The target is a WYL domain-containing protein: MADRKRNFALEQRLRFIDFLLDHYGRLNRGALVDYFGISVPQASIDIRTYQEHAGAEQMRYDLSERCYLAEKGFKRCWP

The starting nanobody, numbered sequentially along its chain: QVQLVESGGRLVQTGGSLRLSCAASGDTSSILLMGWFRQAPGKEREFVAAINRSGRNIYYADSVAGRFTISRDNAKNTVALQMNSLKPEDTAIYYCAAAYDYDDFYDAKYWGQGTQVTVSS

This is the structural model for those sequences.
């Protein structure tokens, strides 16, 4: 809606999540904490926000690898 | 601010079946993942099975895959573990666990008191 431009910092973090999944096929909370200097809870919220917009079928958490993995057919949502 | 209560642990014979249940109460709407760990005497606690809130993602340890089935009833905020083809090495205290984030599951803040499962030869 009209509010997405006002949260530029959030959009950059979502774009980074999109990039990591596309480029590396994997994503963890620590990558966001380290790169952006955000809190652990904020990183959790950002990943949840990303998945809500991108779709549950785009990525899944793998308990063995302890990270999110891009699913087959992953498509960029923040190019 | 979540309480977890396990039930159903008992003595069973090798090859037998057992169903464990875990009821969650309190601030349950934010729980993303629930599941089971177990700890045998003298061993480290190990992951057994987990299921997310939607039921879409289900996880099993290799040692129990094909023998155990986890299921979830969101209306009752309960998770069940159906254990078939039990072996003596399944003997352990089984703990229910819950996490608000997948990355927190192995260090979950919310645990039950445990229920003893003993499998005799």
């Amino acid at each position: 809606m009209a509010d997405r431009k006002r949260n530029f910092a959030l959009e950059q973090r979502l774009r980074f999540i999109d990039f990591l999944l596309d480029h590396y096929g994997r994503l963890n909370r620590g990558a966001l904490v380290d790169y952006f200097g955000i809190s652990v809870p904020q990183a959790s919220i950002d990943i949840r926000t990303y998945q809500e917009h991108a779709g549950a079928e785009q990525m899944r958490y793998d308990l063995s690898e302890r990270c999110y993995l891009a699913e087959k057919g992953f498509k960029r949502c923040w190019p | 601010q979540v309480q977890l209560v396990e039930s159903g642990g008992r003595l069973v014979q090798t090859g037998g079946s057992l169903r464990l249940s875990c009821a969650a109460s309190g601030d349950t709407s934010s729980i993303l993942l629930m599941g089971w760990f177990r700890q045998a005497p003298g061993k480290e606690r190990e992951f057994v099975a987990a299921i997310n809130r939607s039921g879409r993602n289900i996880y099993y340890a290799d040692s129990v895959a094909g023998r155990f089935t986890i299921s979830r009833d969101n209306a009752k905020n309960t998770v069940a573990l159906q254990m078939n083809s039990l072996k003596p090495e399944d003997t352990a205290i089984y703990y229910c666990a819950a996490a608000y984030d997948y990355d927190d599951f192995y260090d979950a803040k919310y645990w039950g008191q445990g229920t003893q499962v003993t499998v005799s030869s």

Every structure here was modelled and every binding outcome predicted, rather than measured.

## Trial 1: Asp103 to Glu

The first mutation was Asp103 to Glu, in the binder's CDR3. The aspartate lay against the target's Arg29 and Tyr61, forming a salt bridge and a hydrogen bond, respectively. The result was a predicted gain, and this design became the parent, the running best.

Glutamate kept the salt bridge, traded the Tyr61 hydrogen bond for bonds to the target's Asn28 and Arg29 backbone, and added packing against Asn28 and Tyr68. The binder's Asp101 also settled against Arg29. The extra methylene probably let the acid reach more partners.

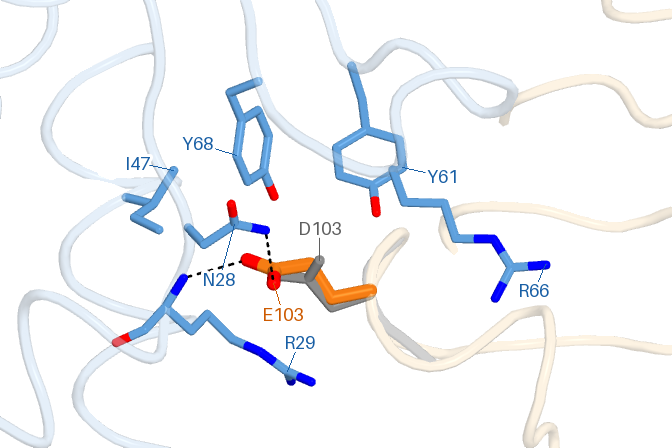
Asp103 to Glu, with the old side chain gray, the new one orange, and target residues including Asn28, Arg29, Tyr61 and Tyr68 blue. Each close-up shows one of several predicted models, with close polar atoms joined by dashes; some don't hold up in repeat predictions, and the text doesn't count them.

## Trial 2: Phe105 to Pro

Phe105 to Pro changed a CDR3 residue that only grazed the target's Leu63. It scored far below the parent. The complex could not be modelled reliably, but proline may have restricted the loop's backbone unfavorably.

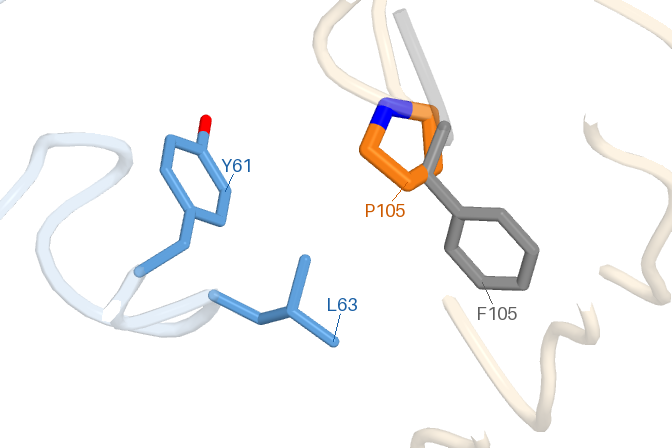
Phe105 to Pro, beside target Tyr61 and Leu63.

## Trial 3: Ala50 to Gly

In CDR2, Ala50 to Gly removed a methyl group that brushed the target's Leu63. This was expected to reduce affinity. Glycine made no lasting contact, and although the binder's Phe105 now rested on Leu63, its Glu103 lost the hydrogen bond to target Asn28. Perhaps the methyl helped position its neighbors.

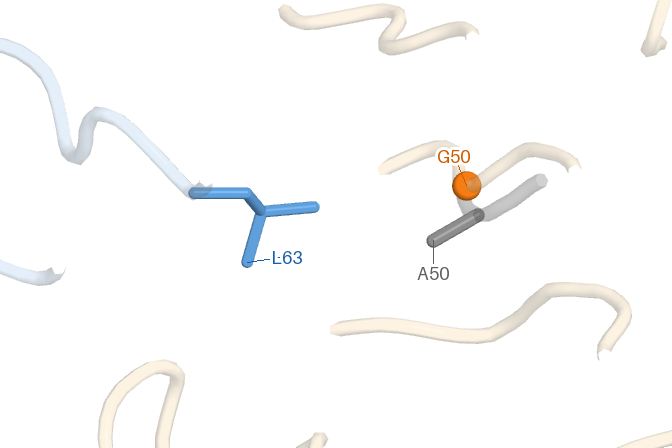
Ala50 to Gly, with target Leu63.

## Trial 4: Tyr59 to Trp

Next came Tyr59 to Trp, also in CDR2. The tyrosine leaned on the target's Tyr61 and Leu63 and hydrogen-bonded to the Tyr61 backbone. The mutant was inferior by the score. Tryptophan retained only Leu63, and binder Arg56 left target Ala56, suggesting that the larger ring could not reproduce tyrosine's fit.

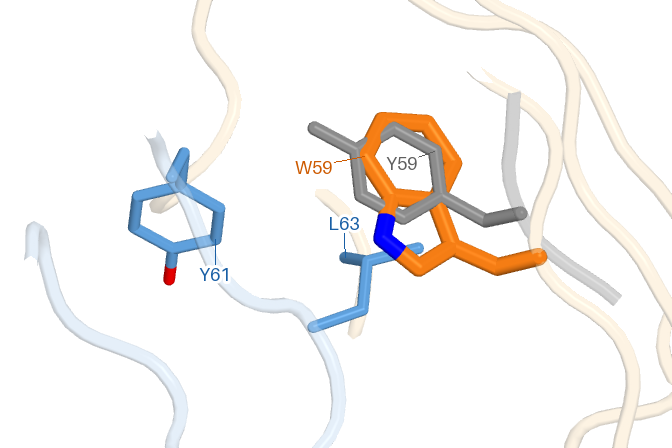
Tyr59 to Trp, with target Tyr61 and Leu63.

## Trial 5: Asp101 to Thr

Asp101 to Thr replaced a CDR3 acid that packed and formed a salt bridge with the target's Arg29 while hydrogen-bonding to its Ser44. A large predicted loss followed. No dependable binding geometry emerged; losing the negative charge beside the arginine is a plausible cause.

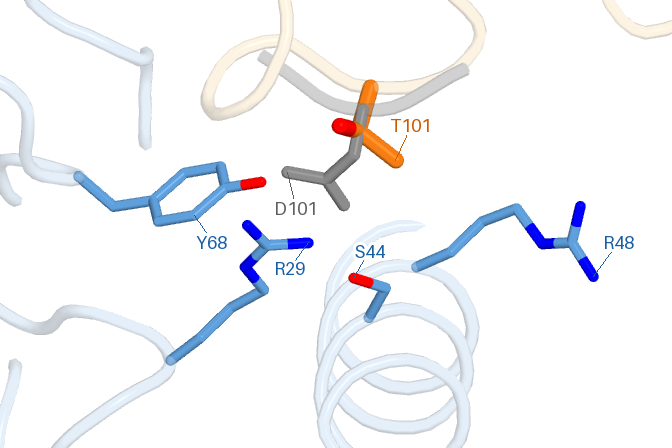
Asp101 to Thr, near target Arg29 and Ser44.

## Trial 6: Glu103 to Gly

Glu103 to Gly removed the binder side chain that bonded to the target's Asn28 and Arg29 and lay against its Tyr61 and Tyr68. The design scored far below the parent. Glycine scarcely reached Arg29 and Tyr61. A new hydrogen bond from the backbone of binder Ile58 to target Arg60 apparently could not replace the missing charge and packing.

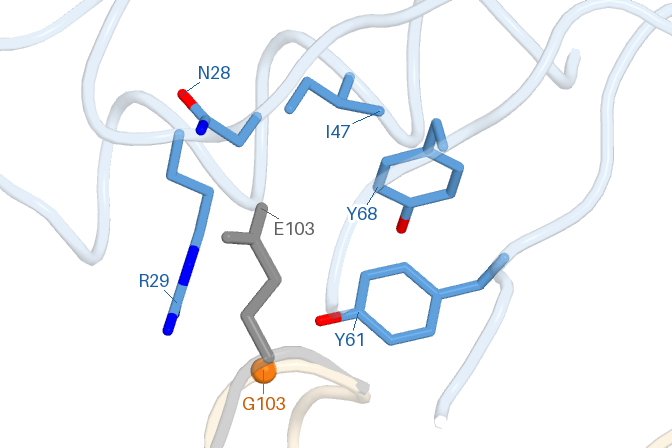
Glu103 to Gly, with target Asn28, Arg29, Tyr61 and Tyr68.

## Trial 7: Glu103 to Ala

Glu103 to Ala put a methyl group where the binder's acid had paired with target Arg29. This was expected to reduce affinity sharply. The binder's placement was uncertain, but alanine's result suggests that glycine's problem went beyond added flexibility.

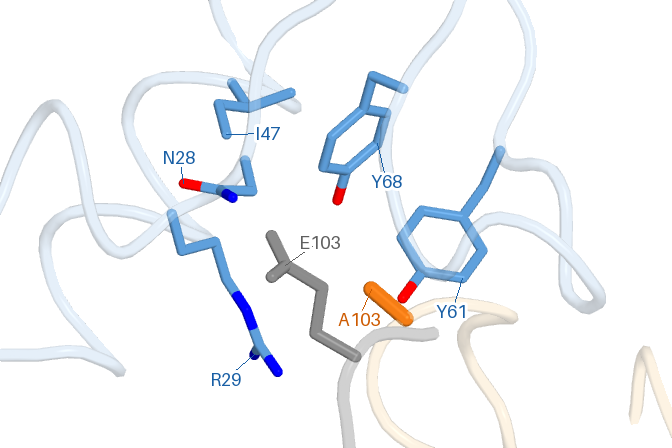
Glu103 to Ala, with target Asn28, Arg29, Tyr61 and Tyr68.

## Trial 8: Tyr102 to Phe

Tyr102 to Phe took the hydroxyl off a CDR3 ring nestled against the target's Tyr61 and Tyr68. The predicted loss was large. Phenylalanine touched the same residues, so the contacts do not explain the result.

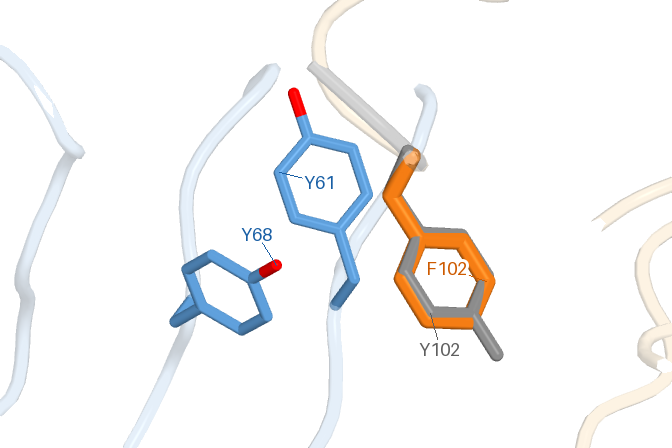
Tyr102 to Phe, beside target Tyr61 and Tyr68.

## Trial 9: Asp101 to Ser

With Asp101 to Ser, a small neutral side chain replaced the binder's link to target Arg29 and Ser44. It was far inferior by the score. Serine only skimmed Arg29. The binder's Glu103 gained a hydrogen bond to target Tyr68 but lost hold of Asn28 and the Arg29 backbone. The aspartate may therefore both supply charge and help seat the loop.

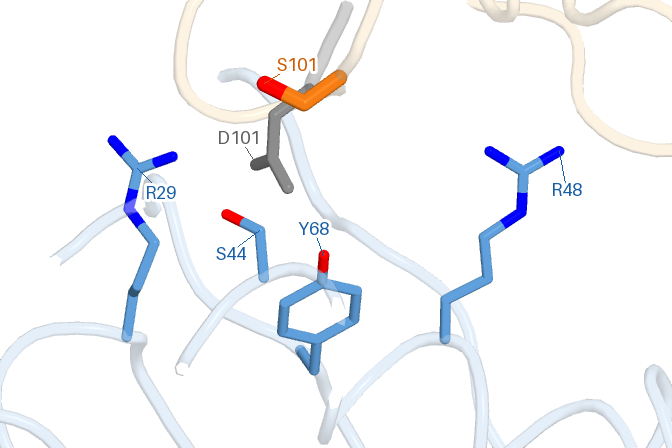
Asp101 to Ser, near target Arg29, Ser44 and Tyr68.

## Trial 10: Ala50 to Ser

Back in CDR2, Ala50 to Ser added a hydroxyl to a residue in faint contact with target Leu63. It scored far below the parent. There was no trustworthy model of the contacts, though the site may be too tight or too nonpolar for a hydroxyl.

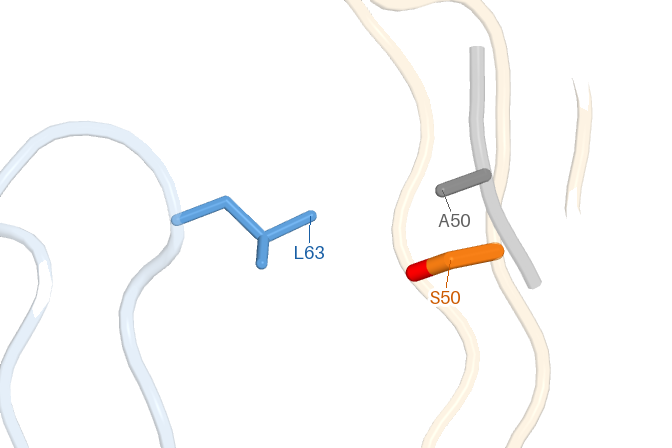
Ala50 to Ser, with target Leu63.

## Trial 11: Tyr102 to Trp

Tyr102 to Trp enlarged the binder ring resting on the target's Tyr61 and Tyr68. This brought a large predicted loss. The binder could not be placed with confidence, possibly because the indole was too bulky for the space.

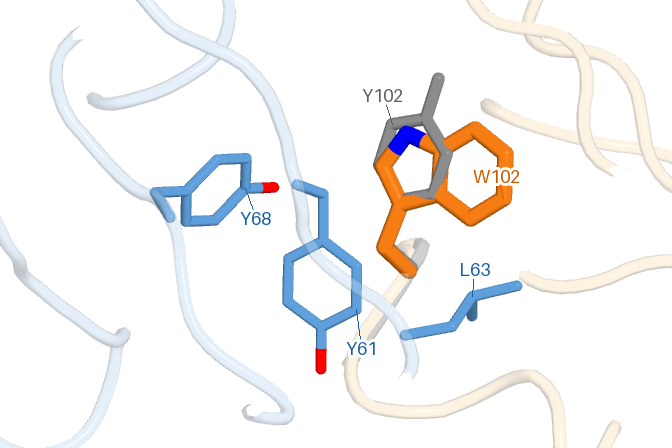
Tyr102 to Trp, with target Tyr61, Leu63 and Tyr68.

## Trial 12: Glu103 to His

Glu103 to His substituted a ring for the binder acid that engaged target Asn28 and Arg29. The mutation was expected to reduce affinity greatly.

Histidine hydrogen-bonded to the side chain and backbone of target Arg29 and packed against Arg29, Tyr61 and Tyr68. The binder's Ile58 and Tyr59 also picked up contacts with target Arg60. But the salt bridge and Asn28 contacts were gone, suggesting that hydrogen bonds to Arg29 could not stand in for a negative charge.

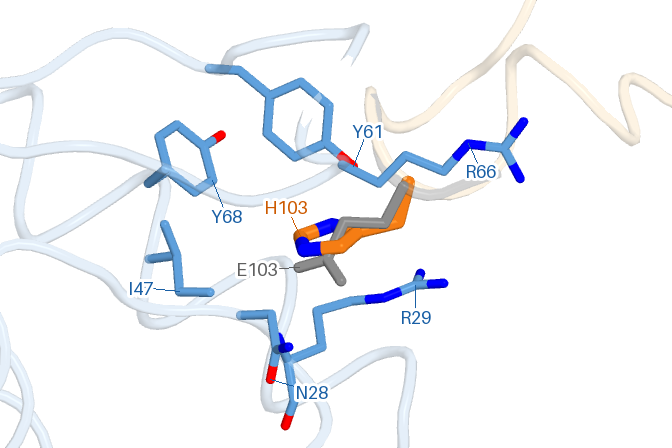
Glu103 to His, with target Asn28, Arg29, Tyr61 and Tyr68.

## Trial 13: Glu103 to Trp

Glu103 to Trp exchanged the same partner of target Arg29 for a large aromatic group. By the score, it was far inferior to the parent. The modelled arrangement was unreliable; lost charge and added bulk could both have contributed.

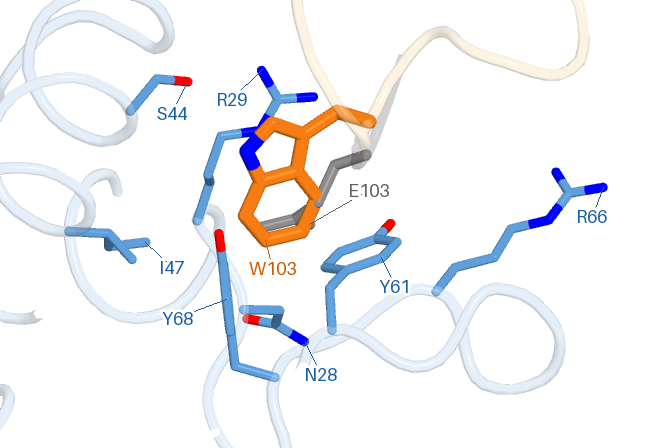
Glu103 to Trp, with target Asn28, Arg29, Tyr61 and Tyr68.

## Trial 14: Tyr106 to Trp

Farther along CDR3, Tyr106 to Trp altered a residue lying against the target's Leu63 and Arg66. It scored below the parent. Tryptophan kept only Arg66. Elsewhere, the binder's Tyr59 and Glu103 lost their respective hydrogen bonds to the target's Tyr61 backbone and Asn28, and binder Arg56 left target Ala56. The wider ring may have nudged the interface out of alignment.

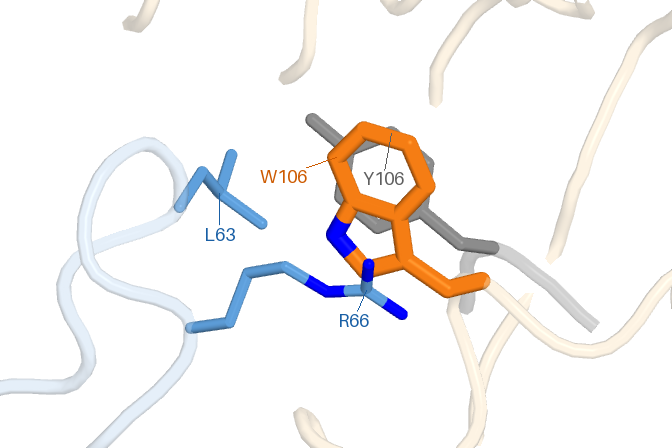
Tyr106 to Trp, beside target Leu63 and Arg66.

## Trial 15: Tyr106 to Leu

Tyr106 to Leu replaced that binder ring, in contact with target Leu63 and Arg66, with a branched aliphatic group. This was expected to enhance affinity, and the design became the new parent, carrying Glu103 with it.

Leucine kept both contacts, although binder Glu103 lost its hydrogen bond to target Asn28. The contacts alone do not explain the gain, but a compact hydrophobe may fit better against Leu63 and the hydrocarbon stretch of Arg66.

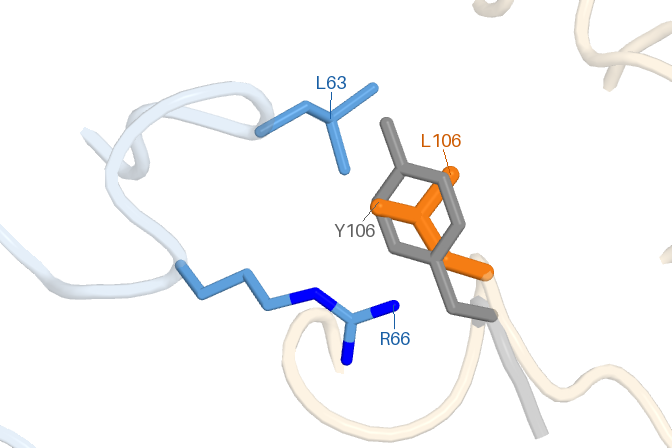
Tyr106 to Leu, beside target Leu63 and Arg66.

## Trial 16: Leu106 to Phe

Leu106 to Phe restored an aromatic ring where the binder's leucine met target Leu63 and Arg66. Against the new parent, the predicted loss was large. The partners were unchanged and offer no explanation, though a flat ring may suit this surface less well than a branched chain.

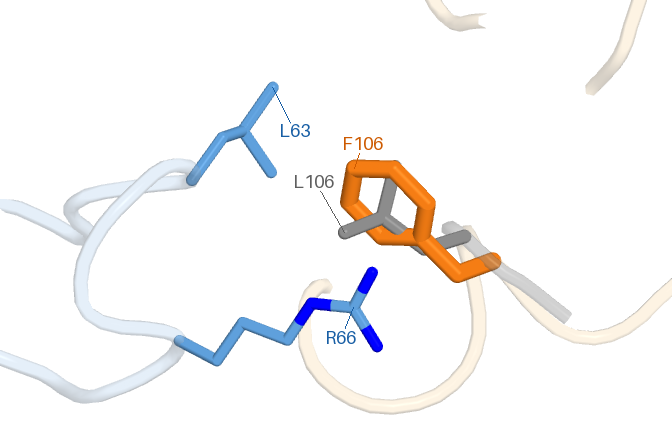
Leu106 to Phe, beside target Leu63 and Arg66.

## Trial 17: Tyr102 to Trp

Tyr102 to Trp came up again, now alongside Leu106, replacing the binder tyrosine that touched target Tyr61 and Tyr68. It scored far below the parent. As before, no convincing complex emerged, consistent with a poor fit that Leu106 did not relieve.

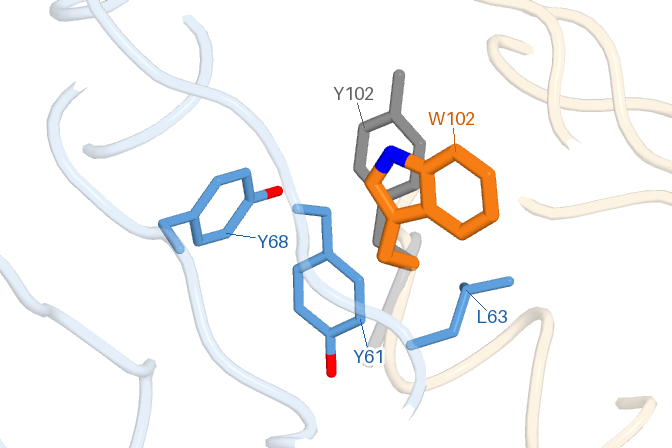
Tyr102 to Trp, with target Tyr61, Leu63 and Tyr68.

## Trial 18: Asp101 to Tyr

Asp101 to Tyr swapped the binder acid bonded to target Arg29 and Ser44 for an aromatic residue. The design was inferior by the score.

Tyrosine lay against the target's Ser44 and Arg48. That arginine also gained contacts with the binder's Ser30 backbone and Leu32, but came close to the like charge of binder Arg53. Meanwhile, binder Glu103 lost its salt bridge and backbone hydrogen bond with target Arg29, along with its packing on Asn28. The new contacts probably compensated only partly for the loosened grip on Arg29.

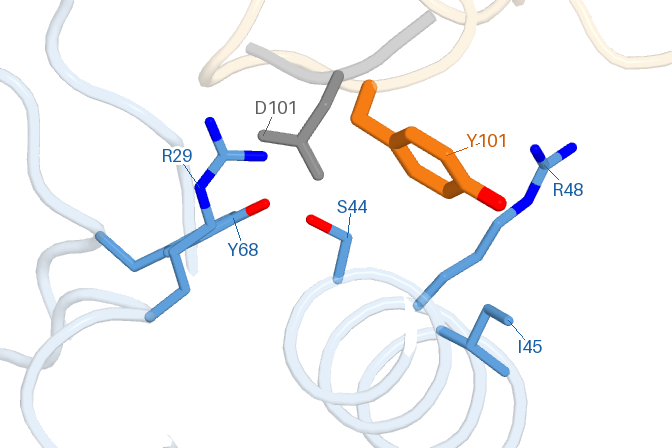
Asp101 to Tyr, near target Arg29, Ser44 and Arg48.

## What the predictions favor

The best design came from trial 15, combined Asp103 to Glu with Tyr106 to Leu, and scored far above the start.

Its sequence: QVQLVESGGRLVQTGGSLRLSCAASGDTSSILLMGWFRQAPGKEREFVAAINRSGRNIYYADSVAGRFTISRDNAKNTVALQMNSLKPEDTAIYYCAAAYDYEDFLDAKYWGQGTQVTVSS

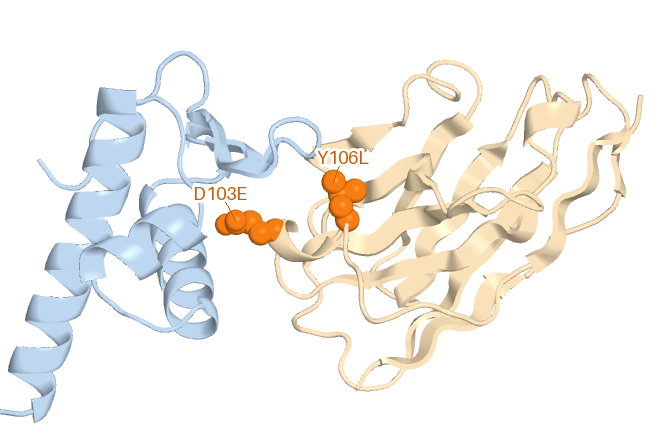
The final complex, with the target pale blue, the binder pale orange and the side chains that differ from the start as orange spheres.

In this confidently modelled interface, the binder's Asp101, Glu103 and Asp104 all formed salt bridges with the target's helical Arg29. The predictions favor keeping this acidic cluster, with aspartate at 101 and the longer glutamate at 103. Every uncharged replacement at those positions scored below its parent; Asp104 was never varied.

They also favor closely fitted packing around the target's Tyr61, Leu63, Arg66 and Tyr68. On the binder, that means tyrosine at 59 for its hydrogen bond to the target backbone, tyrosine with its hydroxyl intact at 102, and leucine at 106. The framework's Phe47, also never varied, added packing against target Leu63.

Finally, the predictions argue against tryptophan at binder positions 59, 102, 103 and 106, and phenylalanine at 102 or 106. Even where target contact was faint, they favor keeping the binder's Ala50 and avoiding proline at 105.